Client: My target is an Actinomycetota protein containing an RNA polymerase sigma factor 70 region 4 type 2 domain.

Target sequence: MGPLDRVVHDEEQALVRAAFDRLADEDRELLELRVVFGLDAQNVGEMLGKQAGAVRTAQSRALGRLRSNLQEVGG

Starting nanobody, numbered sequentially along the chain: QVQLVESGGGLVQAGGSLRLSCAASGSTISDSIIGWYRQAPGKQRDFLAVILSSGRTVYADSVKGRFTISRDNAKNTAYLQMNSLKVEDTAVYYCAAWNFRAGGELYWGQGTQVTVSS

Consultant: Every structure and outcome here is a computed prediction, not a measurement.

Client: Does a variant with S53T, R101Y and G103N retain less affinity than the starting design?

Consultant: No, it is predicted to retain about the same. In the parent, S53 in CDR2 hydrogen-bonds to target E32, while in CDR3, R101 forms a salt bridge with target D21 and G103 grazes target Q13 and R17. Tyrosine gives up that charge pairing, but the variant's placement is too uncertain to say what compensates.

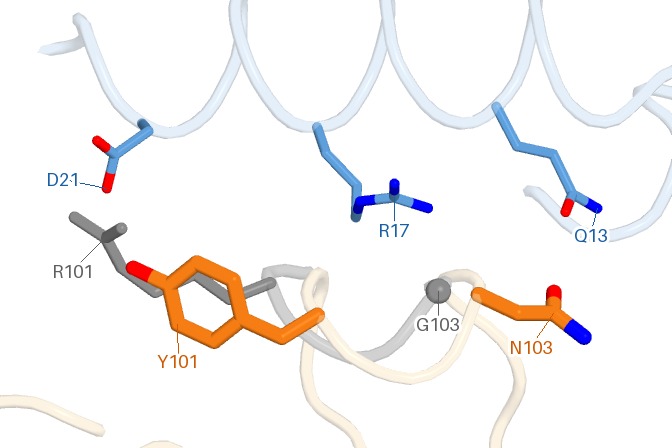
R101Y and G103N near target Q13, R17 and D21, overlaid on the parent's pose, with old side chains gray, new ones orange and target residues blue. The close-ups each come from a single predicted structure, whose polar contacts are dashed; the description keeps to bonds found in a majority of the models.

Client: Are S53T, F100L and L106V together expected to enhance or reduce affinity?

Consultant: They are expected to reduce it. In CDR3, the parent's F100 rests against target R17 and F20, and L106 has no steady partner. Leucine offers less surface than the ring, but with no reliable pose the cause stays open.

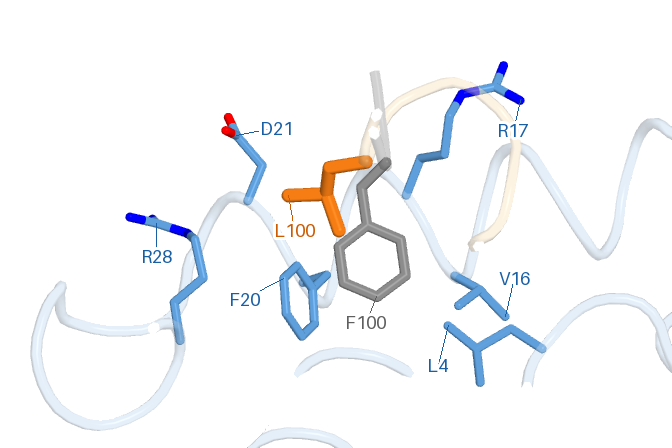
F100L overlaid on the parent's pose, near target R17, F20 and D21.

Client: Would I33M, V50I and R101P make the binder better?

Consultant: Probably not; it looks unchanged. In CDR1, M33 keeps isoleucine's contacts with target E32 and F37 and adds V36. In CDR2, I50 reaches target L39 as well as F37. P101 trades the D21 salt bridge for packing on target Q13 and R17 and a backbone hydrogen bond to Q13. Gains and losses may cancel.

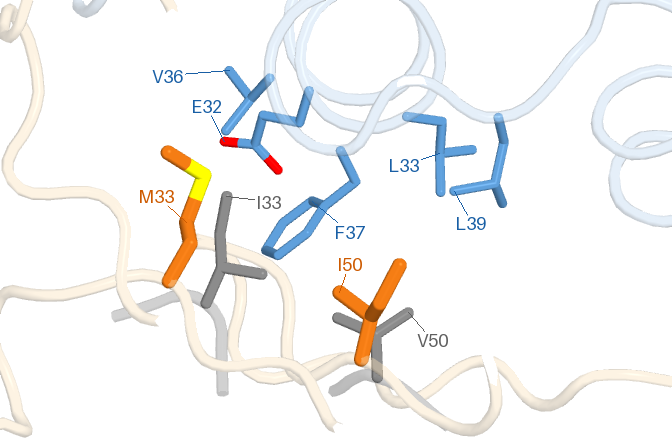
I33M and V50I beside target E32, V36, F37 and L39.

Client: Would you expect I33W to loosen the binder's hold?

Consultant: Yes, it is predicted to loosen. The parent's isoleucine fits against target E32 and F37. Tryptophan may be too bulky there, though the variant has no dependable pose to confirm a clash.

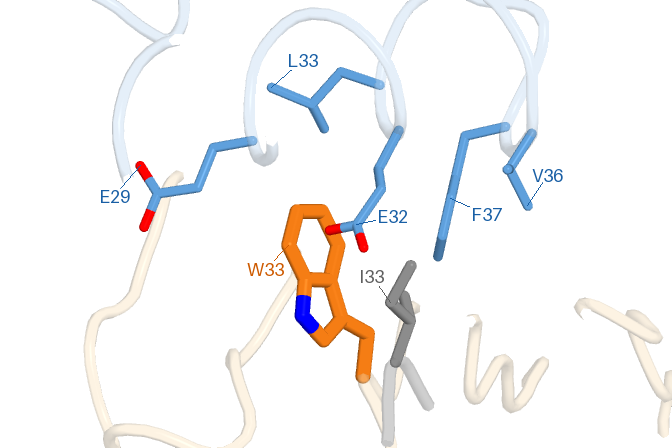
I33W near target E32 and F37.

Client: Does the S54F variant retain less affinity than the parent?

Consultant: No, its predicted affinity is about the same. S54 in CDR2 only brushes target E29, so there may be little to lose. Where the new ring would sit is uncertain.

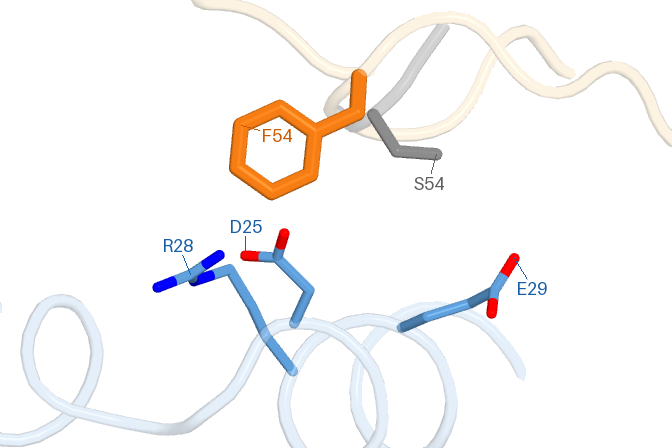
S54F overlaid on the parent's pose, near target D25, R28 and E29.

Client: Is F100L with A102S expected to be enhancing or reducing?

Consultant: Expected to be neither. L100 keeps the contacts with target R17 and F20 and adds V16, while CDR3 position 102 finds no lasting partner either way. Leucine seems tolerable here, so it need not explain the earlier loss with S53T and L106V.

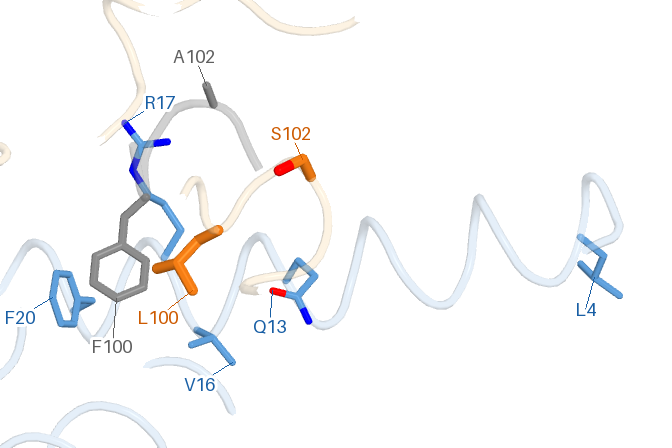
F100L and A102S near target V16, R17 and F20.

Client: Would S53R and G104L make the binder better?

Consultant: Probably, yes, and by a large margin. R53 replaces serine's hydrogen bonds to target E32 with a salt bridge. In CDR3, G104 hardly reaches target R17, whereas leucine lies against Q13, V16 and R17 on the target helix.

The pose also shifts: binder V50 gains target L33, L52 and R56 in CDR2 gain target M47, and W98 in CDR3 leaves target F20. Charge pairing and added packing could both help, and neither edit is isolated. This variant becomes the parent.

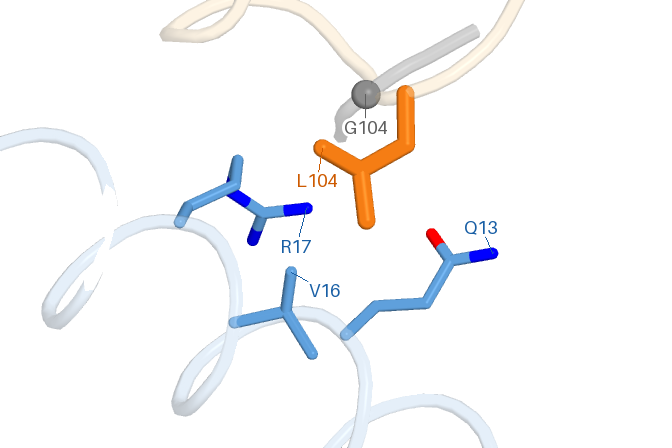
G104L beside target Q13, V16 and R17.

Client: Would you expect R56D, T57E and L104V to loosen the hold?

Consultant: Yes, the modelled hold loosens greatly. R56 lies along target M47 and hydrogen-bonds to its backbone, and neighboring T57 grazes it. Neither acidic replacement keeps a steady contact. The shorter V104 only brushes target Q13, and binder V50 loses target L33. Both loops seem to give up their grip.

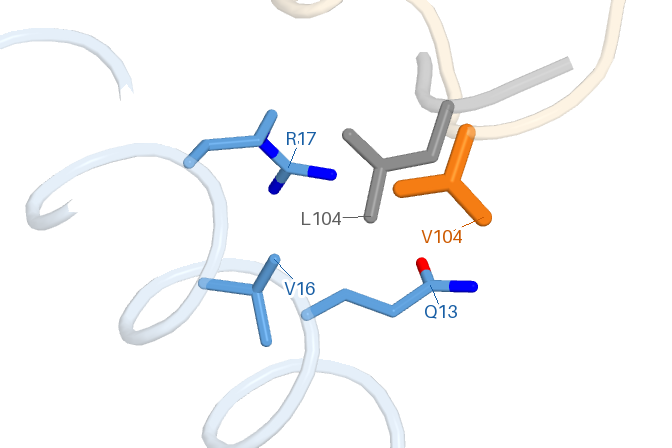
L104V near target Q13, V16 and R17.

Client: Does the variant with I33K and L106I retain less affinity?

Consultant: Yes, far less is predicted. In this parent, both I33 and L106 touch target F37, with L106 also on V36. A charged lysine or a differently branched side chain could disturb that hydrophobic patch, but no trustworthy pose emerges to tell which.

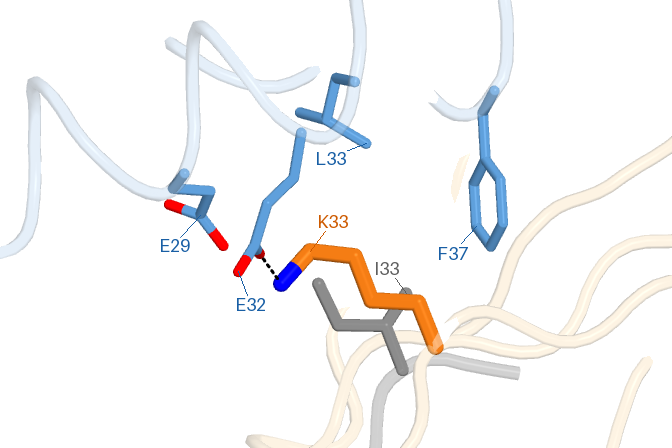
I33K near target E32, L33 and F37.

Client: Is I34L with R56G expected to be enhancing or reducing?

Consultant: Expected to be strongly reducing. CDR1 position 34 only skims target F37 before and after. Glycine at 56 loses the hydrogen bond and packing with target M47, and binder V50 again leaves target L33. That makes R56G the likelier cause.

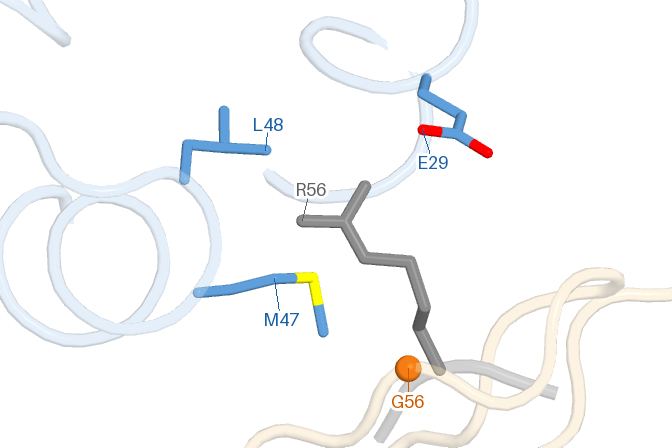
R56G near target E29, M47 and L48.

Client: Would R56V alone make the binder better?

Consultant: Probably not; it looks far worse. Valine scarcely reaches target M47 and has no side-chain hydrogen-bond donor. Binder V50 also loses target L33, and V58 in CDR2 loses target N43. This lone edit suggests that arginine's length and polar tip help seat the whole loop.

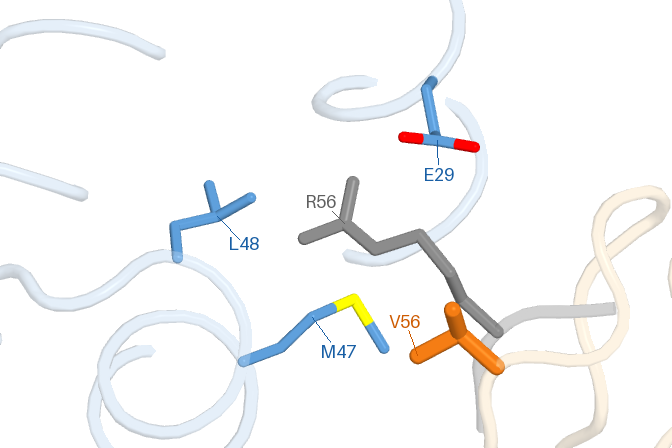
R56V near target E29, M47 and L48.

Client: Would you expect F100Y to loosen the hold?

Consultant: No, it is predicted to tighten it. The parent's ring now lies against target F20, D21 and R28. Tyrosine preserves that packing and adds a hydrogen bond to D21, so its hydroxyl probably explains the gain. This variant is the new parent.

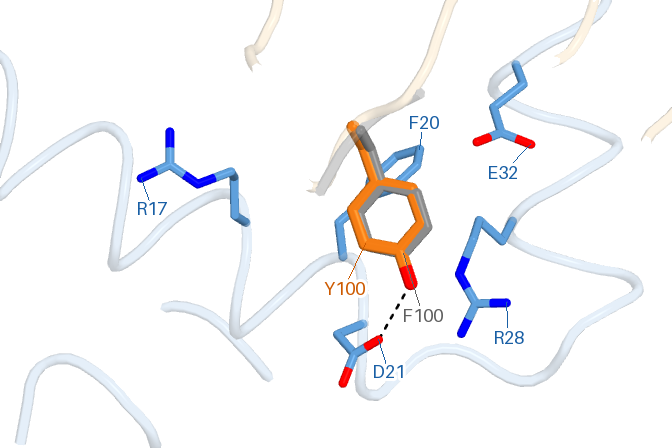
F100Y beside target F20, D21 and R28.

Client: Does the variant with I33T, W98F and G103D retain less affinity?

Consultant: No, it is predicted to hold more. T33 stays on target F37 and hydrogen-bonds to E32. F98 gives up tryptophan's hydrogen bond to E32 but still packs on target E32, V36 and F37. D103 just brushes target R17, where glycine had no steady contact.

Binder S54 gains a hydrogen bond and R56 a salt bridge, both with target E29, although R53 now sits near the like-charged target R28. Better polar pairing may explain the gain, but no single edit can take the credit. All three carry forward into the parent.

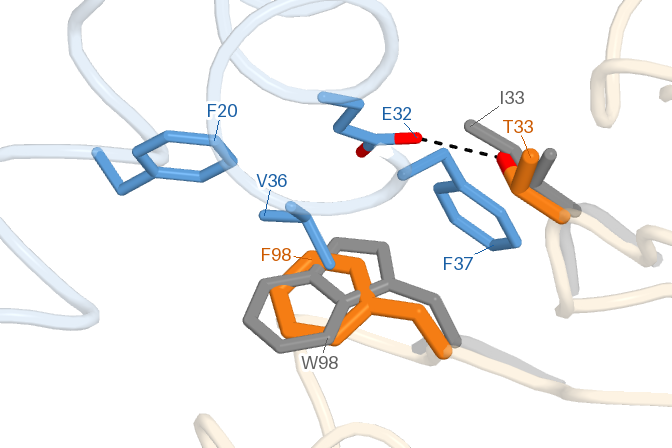
W98F and I33T beside target E32, V36 and F37.

Client: Are Y100N, L104H and L106I expected to be enhancing or reducing?

Consultant: Expected to be sharply reducing. Y100 hydrogen-bonds to target D21 and R28 in this parent, whereas asparagine keeps only the packing on F20. H104 leaves target V16 for F20 and bonds to D21, and I106 swaps target F37 for P3.

Binder D103 and E105 gain polar contacts with target R17, but the R101 salt bridge, the S54 hydrogen bond and V50's packing on target L33 disappear. The new contacts apparently cannot replace the old.

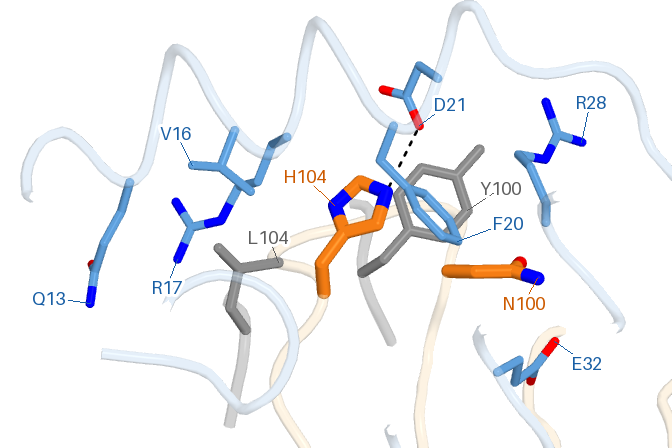
Y100N and L104H near target V16, R17, F20, D21 and R28.

Client: Would L104D make the binder better?

Consultant: Probably not; it looks unchanged. Aspartate leaves target V16 and R17 for G2 and L4, hydrogen-bonding to the backbone of L4 and D5 despite D5's like charge. Binder F98 also gains target L4. This alternative foothold may offset the lost packing. The parent keeps leucine.

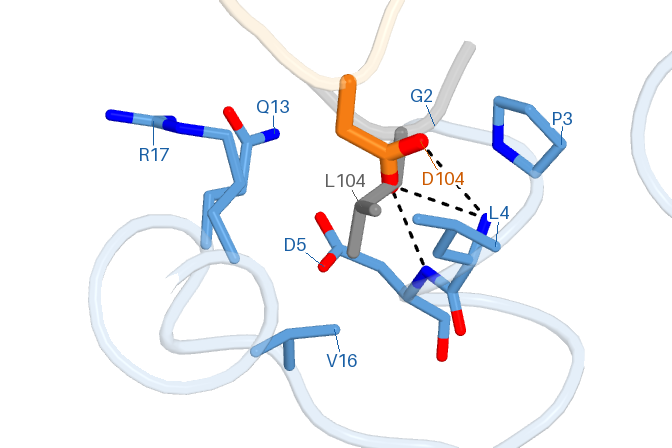
L104D with target G2, L4, D5, V16 and R17.

Client: Would you expect T33S, S54T and V58I to loosen the hold?

Consultant: Yes, the predicted hold loosens. S33 and T54 keep their hydrogen bonds to target E32 and E29. I58 gains target L33 but loses N43, while binder V50 leaves L33, and L52 and R56 stop packing on target M47. The larger isoleucine may displace its neighbors, though it isn't isolated.

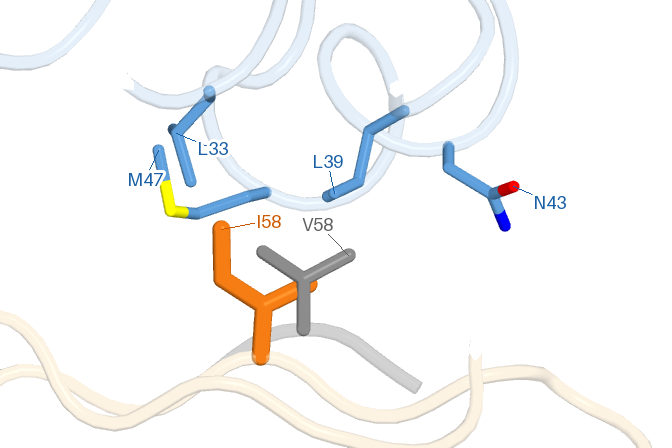
V58I among target L33, L39, N43 and M47.

Client: Does the variant with G35R, R56G and Y100H retain less affinity?

Consultant: Yes, far less is predicted. G35 in CDR1 grazes target F37, where arginine may lack room. R56G removes the side chain that engages target E29 and M47, and Y100H replaces the one bonded to target D21 and R28. The pose is unreliable, though losing R56 fits the earlier declines.

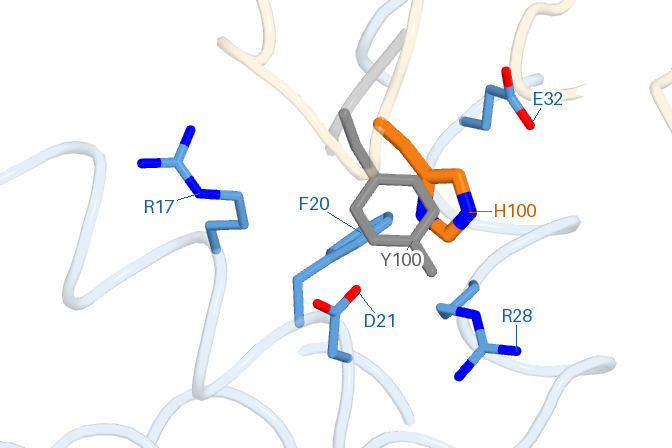
Y100H near target F20, D21 and R28.

Client: Are R53E, R101Y and L104Y expected to be enhancing or reducing?

Consultant: Expected to be heavily reducing. E53 turns the repulsion with target R28 into a salt bridge, but lands near the acidic target E32. Y101 loses the D21 salt bridge and only skims target R17. Y104 trades R17 for target F20 and bonds to V16's backbone. Poorer charge matching may contribute, although earlier variants tolerate losing R101.

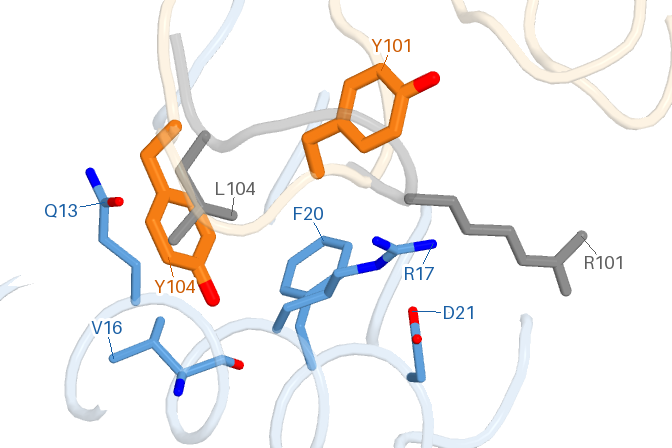
L104Y and R101Y near target V16, R17, F20 and D21.

Client: Would T33P, Y100N and L106K make the binder better?

Consultant: Probably not; it looks much worse. P33 touches target E32 and F37 but loses the hydrogen bond. N100 bonds to E32, abandoning target F20, D21 and R28. K106 keeps target V36 and bonds to its backbone, but loses F37. Binder F98 and L104 pick up F20, seemingly too little, as V50 and V58 lose target L33 and N43.

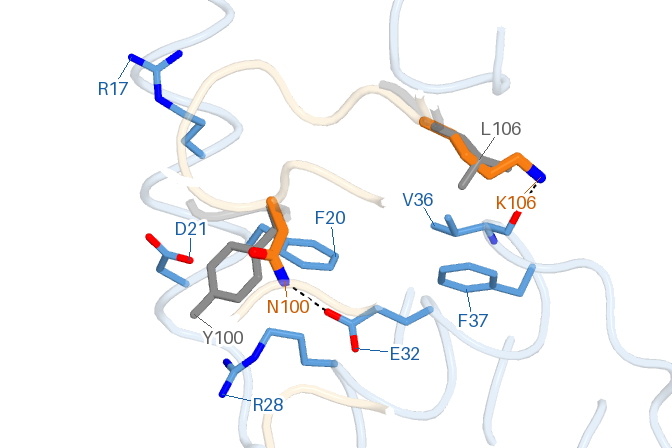
Y100N and L106K near target F20, D21, E32, V36 and F37.

Client: Which design is best overall?

Consultant: The one carrying I33T, S53R, W98F, F100Y, G103D and G104L. It is predicted to bind far better than the start, with a confidently modelled interface.

Final sequence: QVQLVESGGGLVQAGGSLRLSCAASGSTISDSTIGWYRQAPGKQRDFLAVILRSGRTVYADSVKGRFTISRDNAKNTAYLQMNSLKVEDTAVYYCAAFNYRADLELYWGQGTQVTVSS

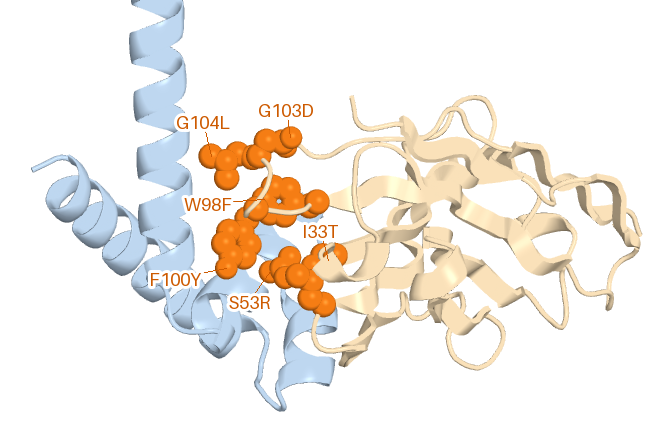
The final complex, with the target pale blue, the binder pale orange and side chains that differ from the start as orange spheres.

Client: What does this target want from a binder?

Consultant: The predictions favor hydrophobic cover for target L33, V36, F37, L39 and M47, supplied by binder V50, L52, V58, F98 and L106, with framework Y37 and F47. Around that patch, they favor partners for the target's acids: T33 for E32, S54 and R56 for E29, and Y100 and R101 for D21.

The clearest cases are arginine at binder position 56, which also reaches the backbone of target M47, and tyrosine at 100, which combines ring packing with hydrogen bonding. R53 and L104 arrive together in the largest gain, though aspartate does about as well at 104.

The predictions argue against shortening R56 or putting tryptophan at 33. Less certainly, because those edits come in groups, they disfavor asparagine at 100, an acid at 53, replacing L106 and disturbing the CDR2 packing on target L33 and M47.